User: The target is a DUF3224 domain-containing protein from Pseudonocardiaceae, possibly one domain of it: MSTNTYTMTSWDEHVVAGTDTGPRYAHAHATFTYQGVIEGTASVDYLLYYDEATGHGGQRAPGYGRIEGSVAGRSGTFVIRHDVAYSDDGISDRFTVVPGSGTGELTGLSGSGTAASASETVPYTFDYHLPERRAESANTRTRTADTP

The starting antibody Fv, numbered sequentially along each chain, is: VH: EVQLQESGPSLVKPSQTLSLTCSVTGDSVKSGFQSWIRKFPGNKLEYMGYILSESYIYYHPSLKSRISITRDTSKNQHYLQLSSVTTEDTATYYCANNLLEYWGEGTLVTVSA VL: DIVLTQSPATLSVTPGDSVSLSCRASQSVDKLLHWYQQKSHESPRLLIKYANERESGIPSRFSGSGSGTDFTLSINSVETEDFGMYFCQQDLTRNKTFGGGTKLEIK

In silico complex, binder last:
């Protein structure tokens, strides 16, 4: 079983409003690889606010990410809403599956998780629910199968 | 097939700046963390730092006042500069990718008067 | 800094022997520990990531175990090409640290 981690693979940031030396907000497009219960790749877009001080903790970076891959071996895509806090000491992330965003075998996926790290490799938790395969459970009225 | 190759001078005088280039093929320096590591005589390895982008760089605290890691994405290269070197900076210098799964061949840099 | 202590410092064996190399961390690194091999005149090569996940292309005689502070690299039936240095490295913090290494040498 692979360890639950994600690793940032790119970060492209630009100022949306404000000045390079003053208050501003920026958009960052980042990519990640996931291993563990989630396997695959993600693209995440964050909005960041900076006051004049750089490197300060306590800032938030809300974002949405789209994951392509699998959850517990079931393949598809889904969207995660991220709420990242970052500082000189690292990051913490609280993330939630956007309801209704799952495709393929991930249709009906729900869940949430957390991650924290001072490193580029970030261990995560993910508490999720995947619906049972509906065709398999439908007409198995065991009344025909279990009265022998 | 990712390949990394260090280049630069093998001999540097004390108080000068050590400058090394890492050339990458088979992958882009825009993807993942680009790292520098050095190995001292006696097999001690030290992680020096990485660059992910111009706004996302990490330096080991013991080196922070002397180190610079930069990149040129058009040349697919990243660079190490270490200023004010002493004989204690004599080491084999390696560049490596994000997960340290691919390392360059290493280049021995000797700091000597 | 997280200190990684590797033991033994040197391990002398005959090809065909099975061996275990130890890495102990000064604090828990969870499973964020990696093993490298460095043969003479070569660069380090990643063998095991996340304590027990063999890197692609690494022979099955290499295996890793452990979590938290105590980790083991095992080599089942050492081959002549296995002689060299072995390092552990923690990935919990950005100022990553390496162990001092174990030299595997022919008896």
């Amino acid at each position: 079983m692979s360890t639950n981690t994600y690793t940032m693979t790119s970060w492209d940031e630009h100022v949306v409003a404000g000045t390079d030396t003053g208050p501003r907000y920026a958009h960052a497009h980042a990519t990640f690889t996931y291993q563990g219960v989630i396997e695959g790749t993600a693209s995440v877009d964050y909005l960041l606010y900076y006051d004049e001080a750089t490197g300060h903790g306590g800032q938030r970076a809300p974002g949405y990410g789209r994951i392509e891959g699998s959850v517990a071996g079931r393949s598809g895509t889904f969207v995660i809403r991220h709420d990242v806090a970052y500082s000189d000491d690292g990051i913490s992330d609280r993330f939630t599956v956007v309801p209704g965003s799952g495709t393929g075998e991930l249709t009906g996926l729900s869940g949430s998780g957390t991650a924290a790290s001072a490193s580029e490799t970030v261990p995560y938790t993910f508490d999720y629910h995947l619906p049972e395969r509906r065709a398999e459970s439908a007409n198995t009225r065991t009344r025909t199968a279990d009265t022998p | 097939e990712v390949q990394l190759q260090e280049s630069g001078p093998s001999l540097v005088k004390p108080s000068q700046t050590l400058s090394l280039t890492c050339s990458v093929t088979g992958d882009s320096v825009k993807s993942g963390f680009q790292s520098w590591i050095r190995k001292f005589p006696g097999n001690k390895l030290e992680y020096m730092g990485y660059i992910l982008s111009e706004s996302y760089i990490y330096y080991h605290p013991s080196l922070k006042s002397r180190i610079s890691i930069t990149r040129d994405t058009s040349k697919n290269q990243h660079y190490l500069q270490l200023s004010s070197v002493t004989t204690e900076d004599t080491a084999t210098y390696y560049c490596a990718n994000n997960l340290l799964e691919y390392w360059g061949e290493g280049t021995l840099v000797t700091v000597s008067a | 800094d997280i200190v990684l202590t590797q033991s033994p410092a040197t391990l002398s064996v005959t090809p065909g022997d099975s061996v275990s190399l130890s890495c102990r961390a000064s604090q828990s690194v969870d499973k964020l520990l990696h093993w490298y091999q460095q043969k003479s005149h070569e660069s380090p090569r990643l063998l095991i990531k996340y304590a027990n996940e063999r890197e692609s292309g690494i022979p099955s005689r290499f295996s890793g175990s452990g979590s938290g502070t105590d980790f083991t690299l095992s080599i089942n039936s050492v081959e002549t090409e296995d002689f060299g240095m072995y390092f552990c490295q923690q990935d919990l913090t950005r100022n990553k640290t390496f162990g001092g290494g174990t030299k595997l040498e022919i008896k």

All structures and effects on binding here are computed, not measured.

What happens with heavy L52F and light E53M?

Reply: Heavy L52 in CDR-H2 rests against target M8, S10 and W11. Light E53 in CDR-L2 touches target S2 and hydrogen-bonds to the T3 backbone. The calculation strongly disfavors this mutant and yields no reliable pose. Crowding by phenylalanine or loss of the hydrogen bond could be responsible.

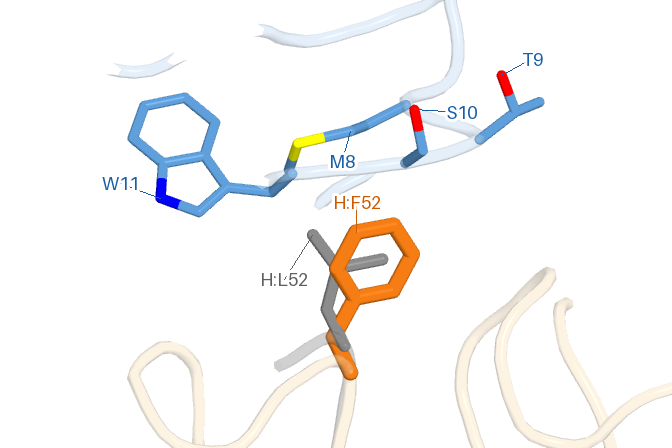
Heavy L52F beside target M8, T9, S10 and W11, with the old side chain gray, the new orange and the target blue. Here and below, any dashes link polar atoms that lie close in one sampled model; the description keeps to bonds found in a majority of the models.

User: What about heavy L52W with heavy S55W?

Reply: Both lie in CDR-H2, where L52 covers the same patch and S55 only grazes target W11 and E13. The modelled interface deteriorates severely, leaving no dependable structure. Two tryptophans may be too bulky here.

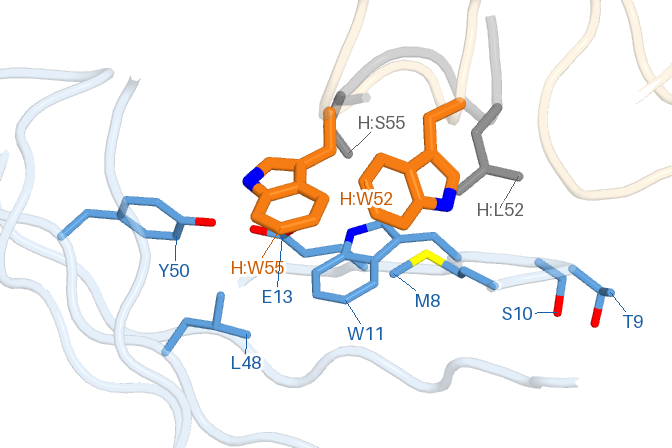
Heavy L52W and S55W, overlaid on the earlier pose, with target M8, W11, E13 and Y50.

User: And heavy S55G with light K96R?

Reply: Heavy S55 makes little contact, while light K96 in CDR-L3 hydrogen-bonds to target S119 and forms a salt bridge with E120. The pair is predicted to be very harmful, and its placement is uncertain. Arginine keeps the charge, so its shape or glycine's flexibility may be the problem.

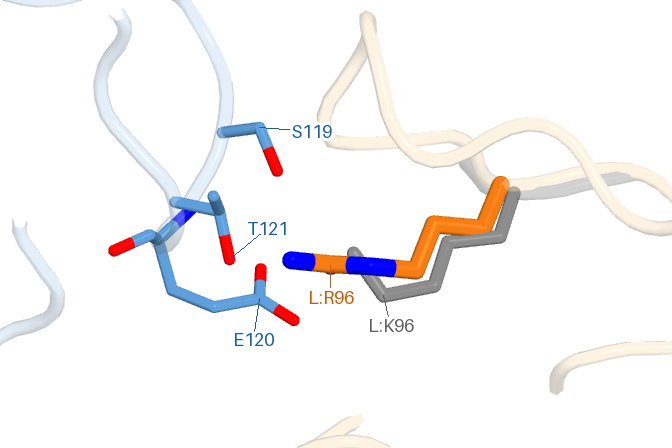
Light K96R, overlaid on the earlier pose, near target S119, E120 and T121.

User: How do heavy N98A and light D91N fare?

Reply: Heavy N98 in CDR-H3 brushes target T7, M8 and E120. Light D91 in CDR-L3 hydrogen-bonds to target S119 but sits near the similarly charged E120. The modelled interaction gets weaker. No trustworthy pose shows why, but any relief of charge repulsion seems insufficient.

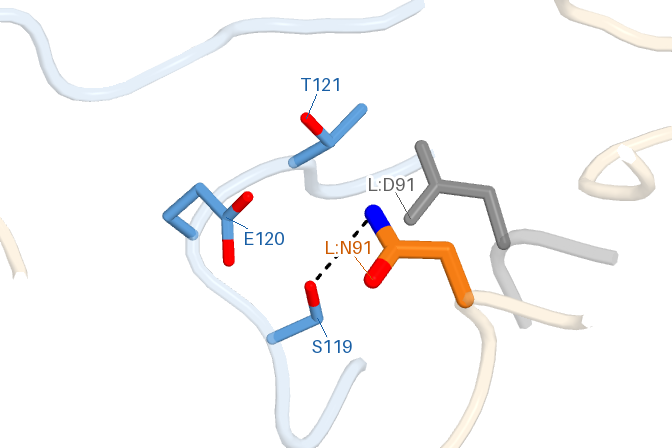
Light D91N near target S119, E120 and T121.

User: What does heavy L99D do alone?

Reply: This CDR-H3 leucine scarcely reaches target T121. The modelled interface improves, and the mutant becomes the template. Aspartate hydrogen-bonds to the backbone of target E120 and T121 and to the T121 side chain, which probably outweighs having E120's negative charge nearby. The pose shifts, bringing heavy S55 against target Y50 and breaking a backbone bond between heavy G32 and target T9.

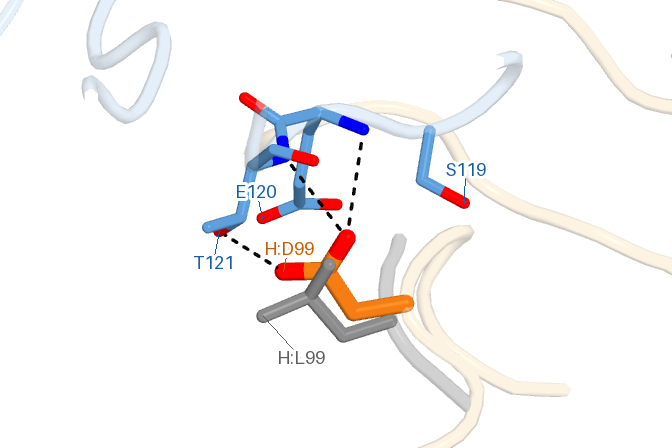
Heavy L99D near target S119, E120 and T121, with the old binder overlaid on the new pose.

User: From that template, what about heavy S55H and D99M?

Reply: S55 now leans on target Y50, and D99 bonds to target E120 and T121. This combination is disfavored by the calculation. In a shifted pose, histidine meets target E13 and methionine finds no stable partner. Losing the aspartate's hydrogen bonds is a plausible cause, though histidine may contribute.

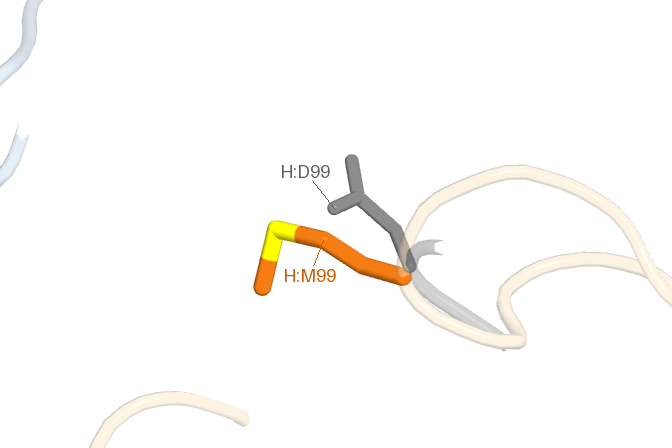
Heavy D99M, with the old binder overlaid on the new pose and no target residue close enough to draw.

User: And heavy S31G with heavy L52G?

Reply: S31 in CDR-H1 skims target T9, while L52 lies against target M8 and W11. The modelled interaction gets much weaker, with no convincing pose. Two glycines probably remove hydrophobic contact and loosen the loops.

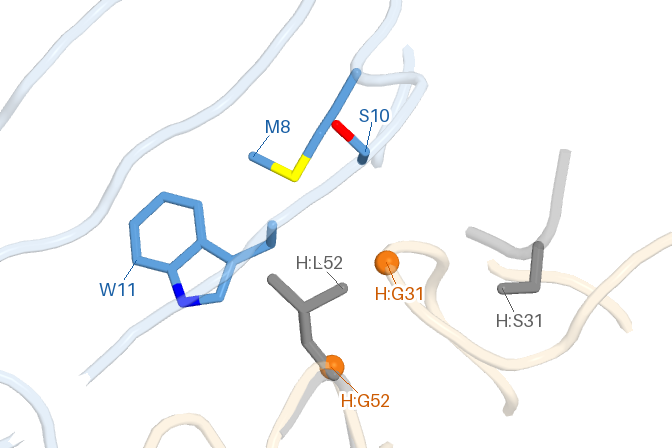
Heavy S31G and L52G, overlaid on the earlier pose, with target M8, S10 and W11.

User: What about heavy F33H and light L32E?

Reply: Heavy F33 in CDR-H1 contacts target M8, and light L32 in CDR-L1 contacts target P123. The prediction is of severe harm, and the complex cannot be placed reliably. Polar replacements likely suit these nonpolar partners poorly.

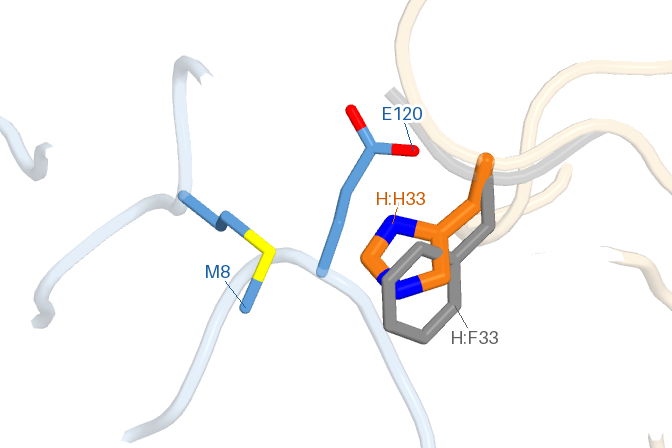
Heavy F33H, overlaid on the earlier pose, with target M8 and E120.

User: How about light D91S and T93R?

Reply: In CDR-L3, D91 hydrogen-bonds to target S119 and T93 rests on target D89. The modelled interface deteriorates sharply. Serine bonds to target S119 through its backbone, and arginine makes only glancing contact. The pose moves, and heavy D99 loses its bond to the target E120 backbone, so the damage may spread beyond the mutated loop.

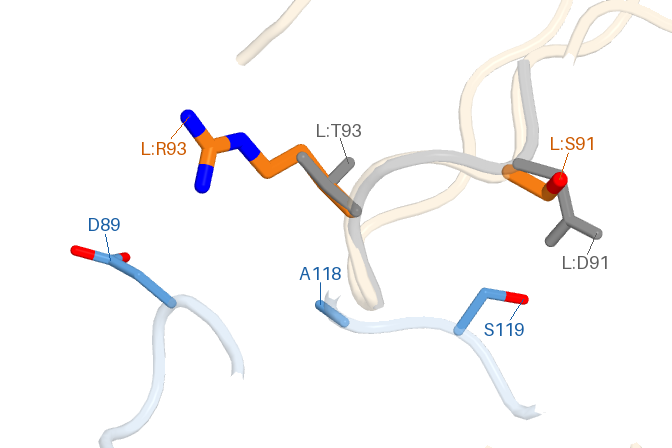
Light D91S and T93R near target D89, A118 and S119, with the old binder overlaid on the new pose.

User: What if light T93R comes with heavy G32H instead?

Reply: Light T93 touches target D89, while heavy G32 in CDR-H1 hardly meets target E120. The calculation favors this pair, and both mutations enter the template. Histidine lies against target T9 and E120 and hydrogen-bonds to E120, whereas arginine only grazes D89. Heavy S55 gains a bond to target R24, and light E53 lets go of target S2 and T3. Histidine looks the likelier contributor, but neither mutation is tested alone.

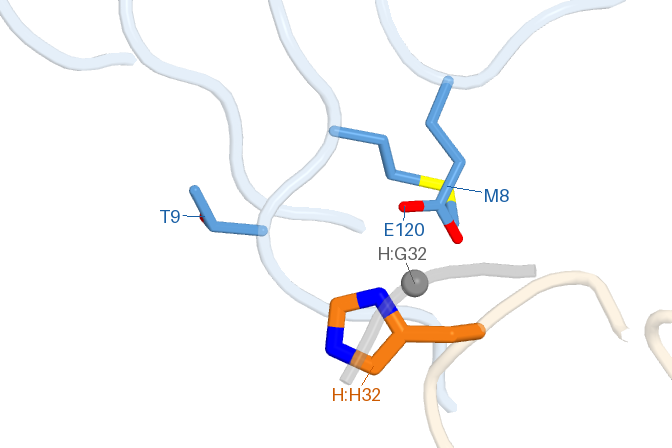
Heavy G32H with target M8, T9 and E120.

User: What do light Y50L and R94Y do?

Reply: Light Y50 in CDR-L2 contacts target T5 and P123. Light R94 in CDR-L3 bonds to the target S87 backbone and touches I91 and A118. The pair is predicted to be harmless but no advance, so the template stays. Leucine keeps little contact, while the new tyrosine spreads over target S87, D88, G90 and A118. Gains and losses may cancel.

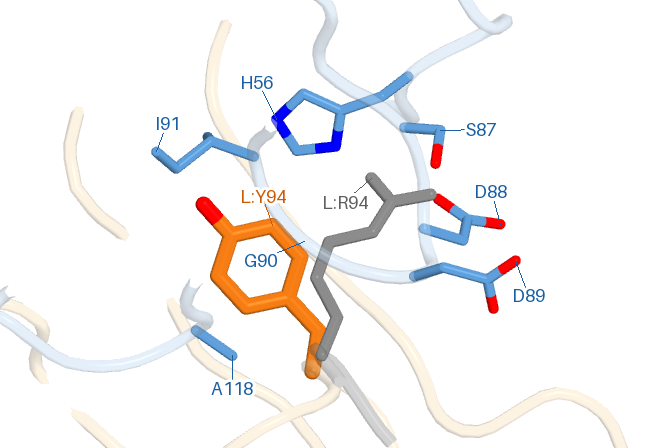
Light R94Y with target S87, D88, G90 and A118.

User: And heavy S55M with light R94F?

Reply: Heavy S55 bonds to target R24 and G55 and touches target Y50, while light R94 bonds to target S87. The modelled interaction gets far weaker. Methionine contacts target E13, V15 and Y50, and phenylalanine covers much the same surface as tyrosine did. Nonpolar contact apparently fails to replace the hydrogen bonds, and the tolerated tyrosine points suspicion toward S55M.

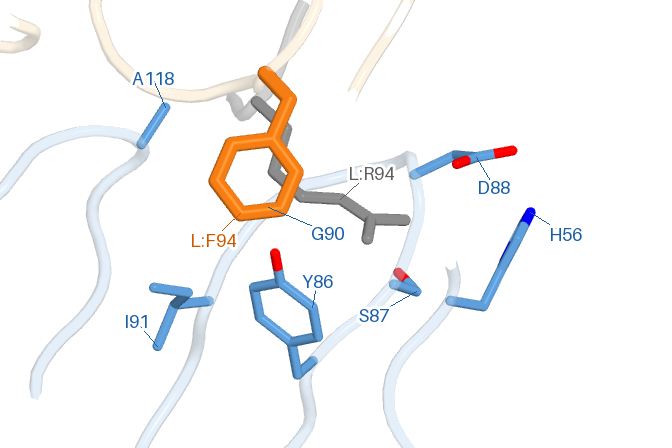
Light R94F with target S87, D88, G90, I91 and A118.

User: What about heavy F33N with light Y50L?

Reply: Heavy F33 sits against target M8 and E120, its backbone bonding to E120. Light Y50 touches target T5 and P123. This mutant is heavily disfavored by the calculation. Asparagine holds no lasting contact, leucine retains target T5, and the shifted pose separates heavy H32 from target E120. Since Y50L is tolerated alongside R94Y, losing the F33 ring is the likelier cause.

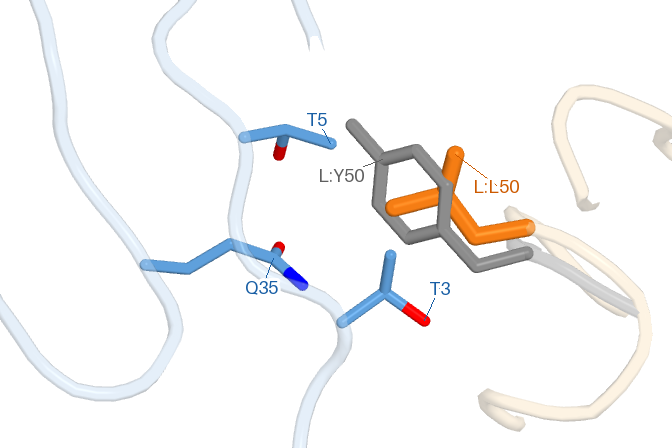
Light Y50L near target T3, T5 and Q35, with the old binder overlaid on the new pose.

User: How do heavy D99N and light L92F fare?

Reply: Heavy D99 bonds to target E120 and T121, and light L92 in CDR-L3 brushes target A116 and S117. Together the mutations are predicted to be very harmful. Yet asparagine bonds to target S119, E120 and T121, and phenylalanine remains peripheral. Heavy S55 loses its bond to target G55, but the contacts do not explain so large a drop.

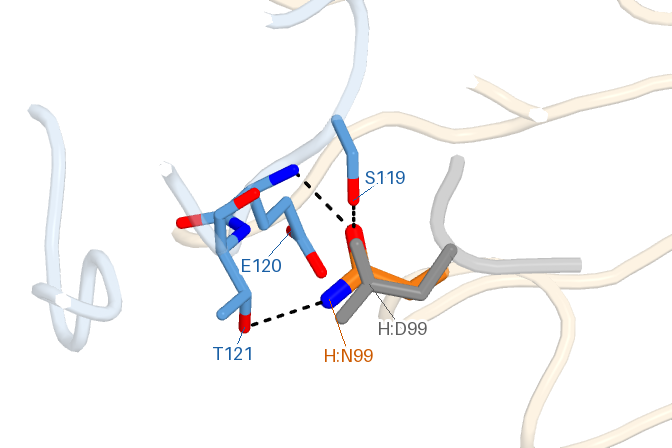
Heavy D99N with target S119, E120 and T121.

User: And heavy S55T with light Y50G?

Reply: Heavy S55 fits among target R24, Y50 and G55, while light Y50 covers target T5 and P123. The modelled interface deteriorates greatly, and no credible pose emerges. Threonine's extra methyl may crowd its site, or removing the tyrosine ring may cost too much contact.

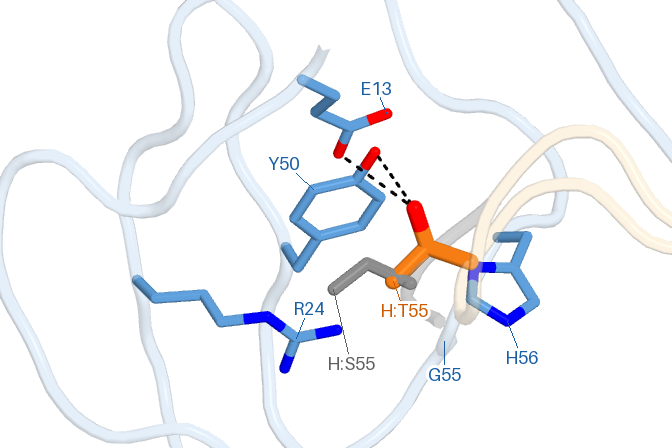
Heavy S55T with target R24, Y50 and G55.

User: What about light L92G and R94N?

Reply: L92 is marginal to the interface, and R94 contacts target S87, I91 and A118. The modelled interaction gets stronger, and both mutations are kept. Asparagine hydrogen-bonds to the backbone of target S87 and D88, and its own backbone pairs with that of D89. Heavy D99 trades its bonds to target T121 for one to S119. The short amide seems to match this loop, perhaps helped by glycine's flexibility, although their effects cannot be separated.

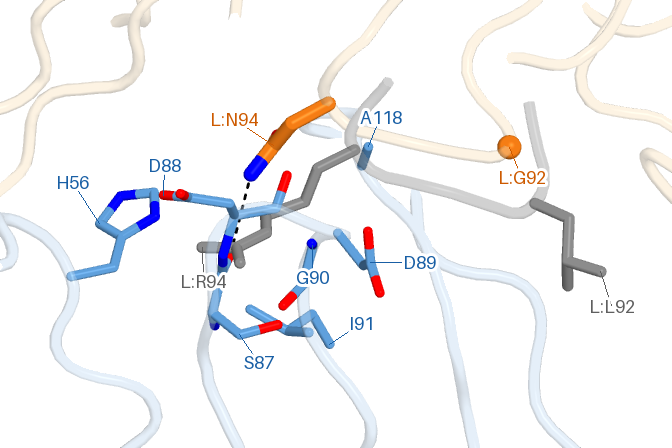
Light L92G and R94N with target S87, D88, D89 and A118.

User: Which design is best overall, and what does this target want?

Reply: The best carries heavy G32H and L99D with light L92G, T93R and R94N, and the calculation strongly favors it over the start: VH: EVQLQESGPSLVKPSQTLSLTCSVTGDSVKSHFQSWIRKFPGNKLEYMGYILSESYIYYHPSLKSRISITRDTSKNQHYLQLSSVTTEDTATYYCANNDLEYWGEGTLVTVSA VL: DIVLTQSPATLSVTPGDSVSLSCRASQSVDKLLHWYQQKSHESPRLLIKYANERESGIPSRFSGSGSGTDFTLSINSVETEDFGMYFCQQDGRNNKTFGGGTKLEIK

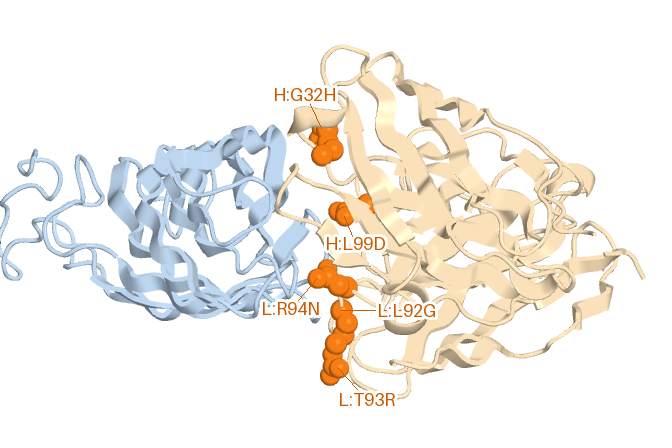
The final complex, with the target pale blue, the binder pale orange and the mutated side chains as orange spheres.

The predictions favor hydrogen-bonding partners for two target loops. Around target A118 to T121, these are heavy H32 and D99, supported by light Y50, D91 and K96. At target S87 to D89, light N94 offers a short amide to the backbone, while heavy K64 forms a salt bridge with target D88.

They also favor hydrophobic contact nearby: heavy L52 on target M8 and W11, heavy Y56 on target W11 and L48, light L32 on target P123, and the heavy F33 ring against target E120. Beside target R24 and Y50, the small, polar heavy S55 is preferred.

The calculations argue against enlarging or removing the heavy L52 side chain, making heavy F33 polar, or replacing heavy S55, heavy D99, light D91 or light K96, even conservatively. These warnings all come from paired mutations, so each is tentative. Only heavy L99D is predicted to be helpful in isolation.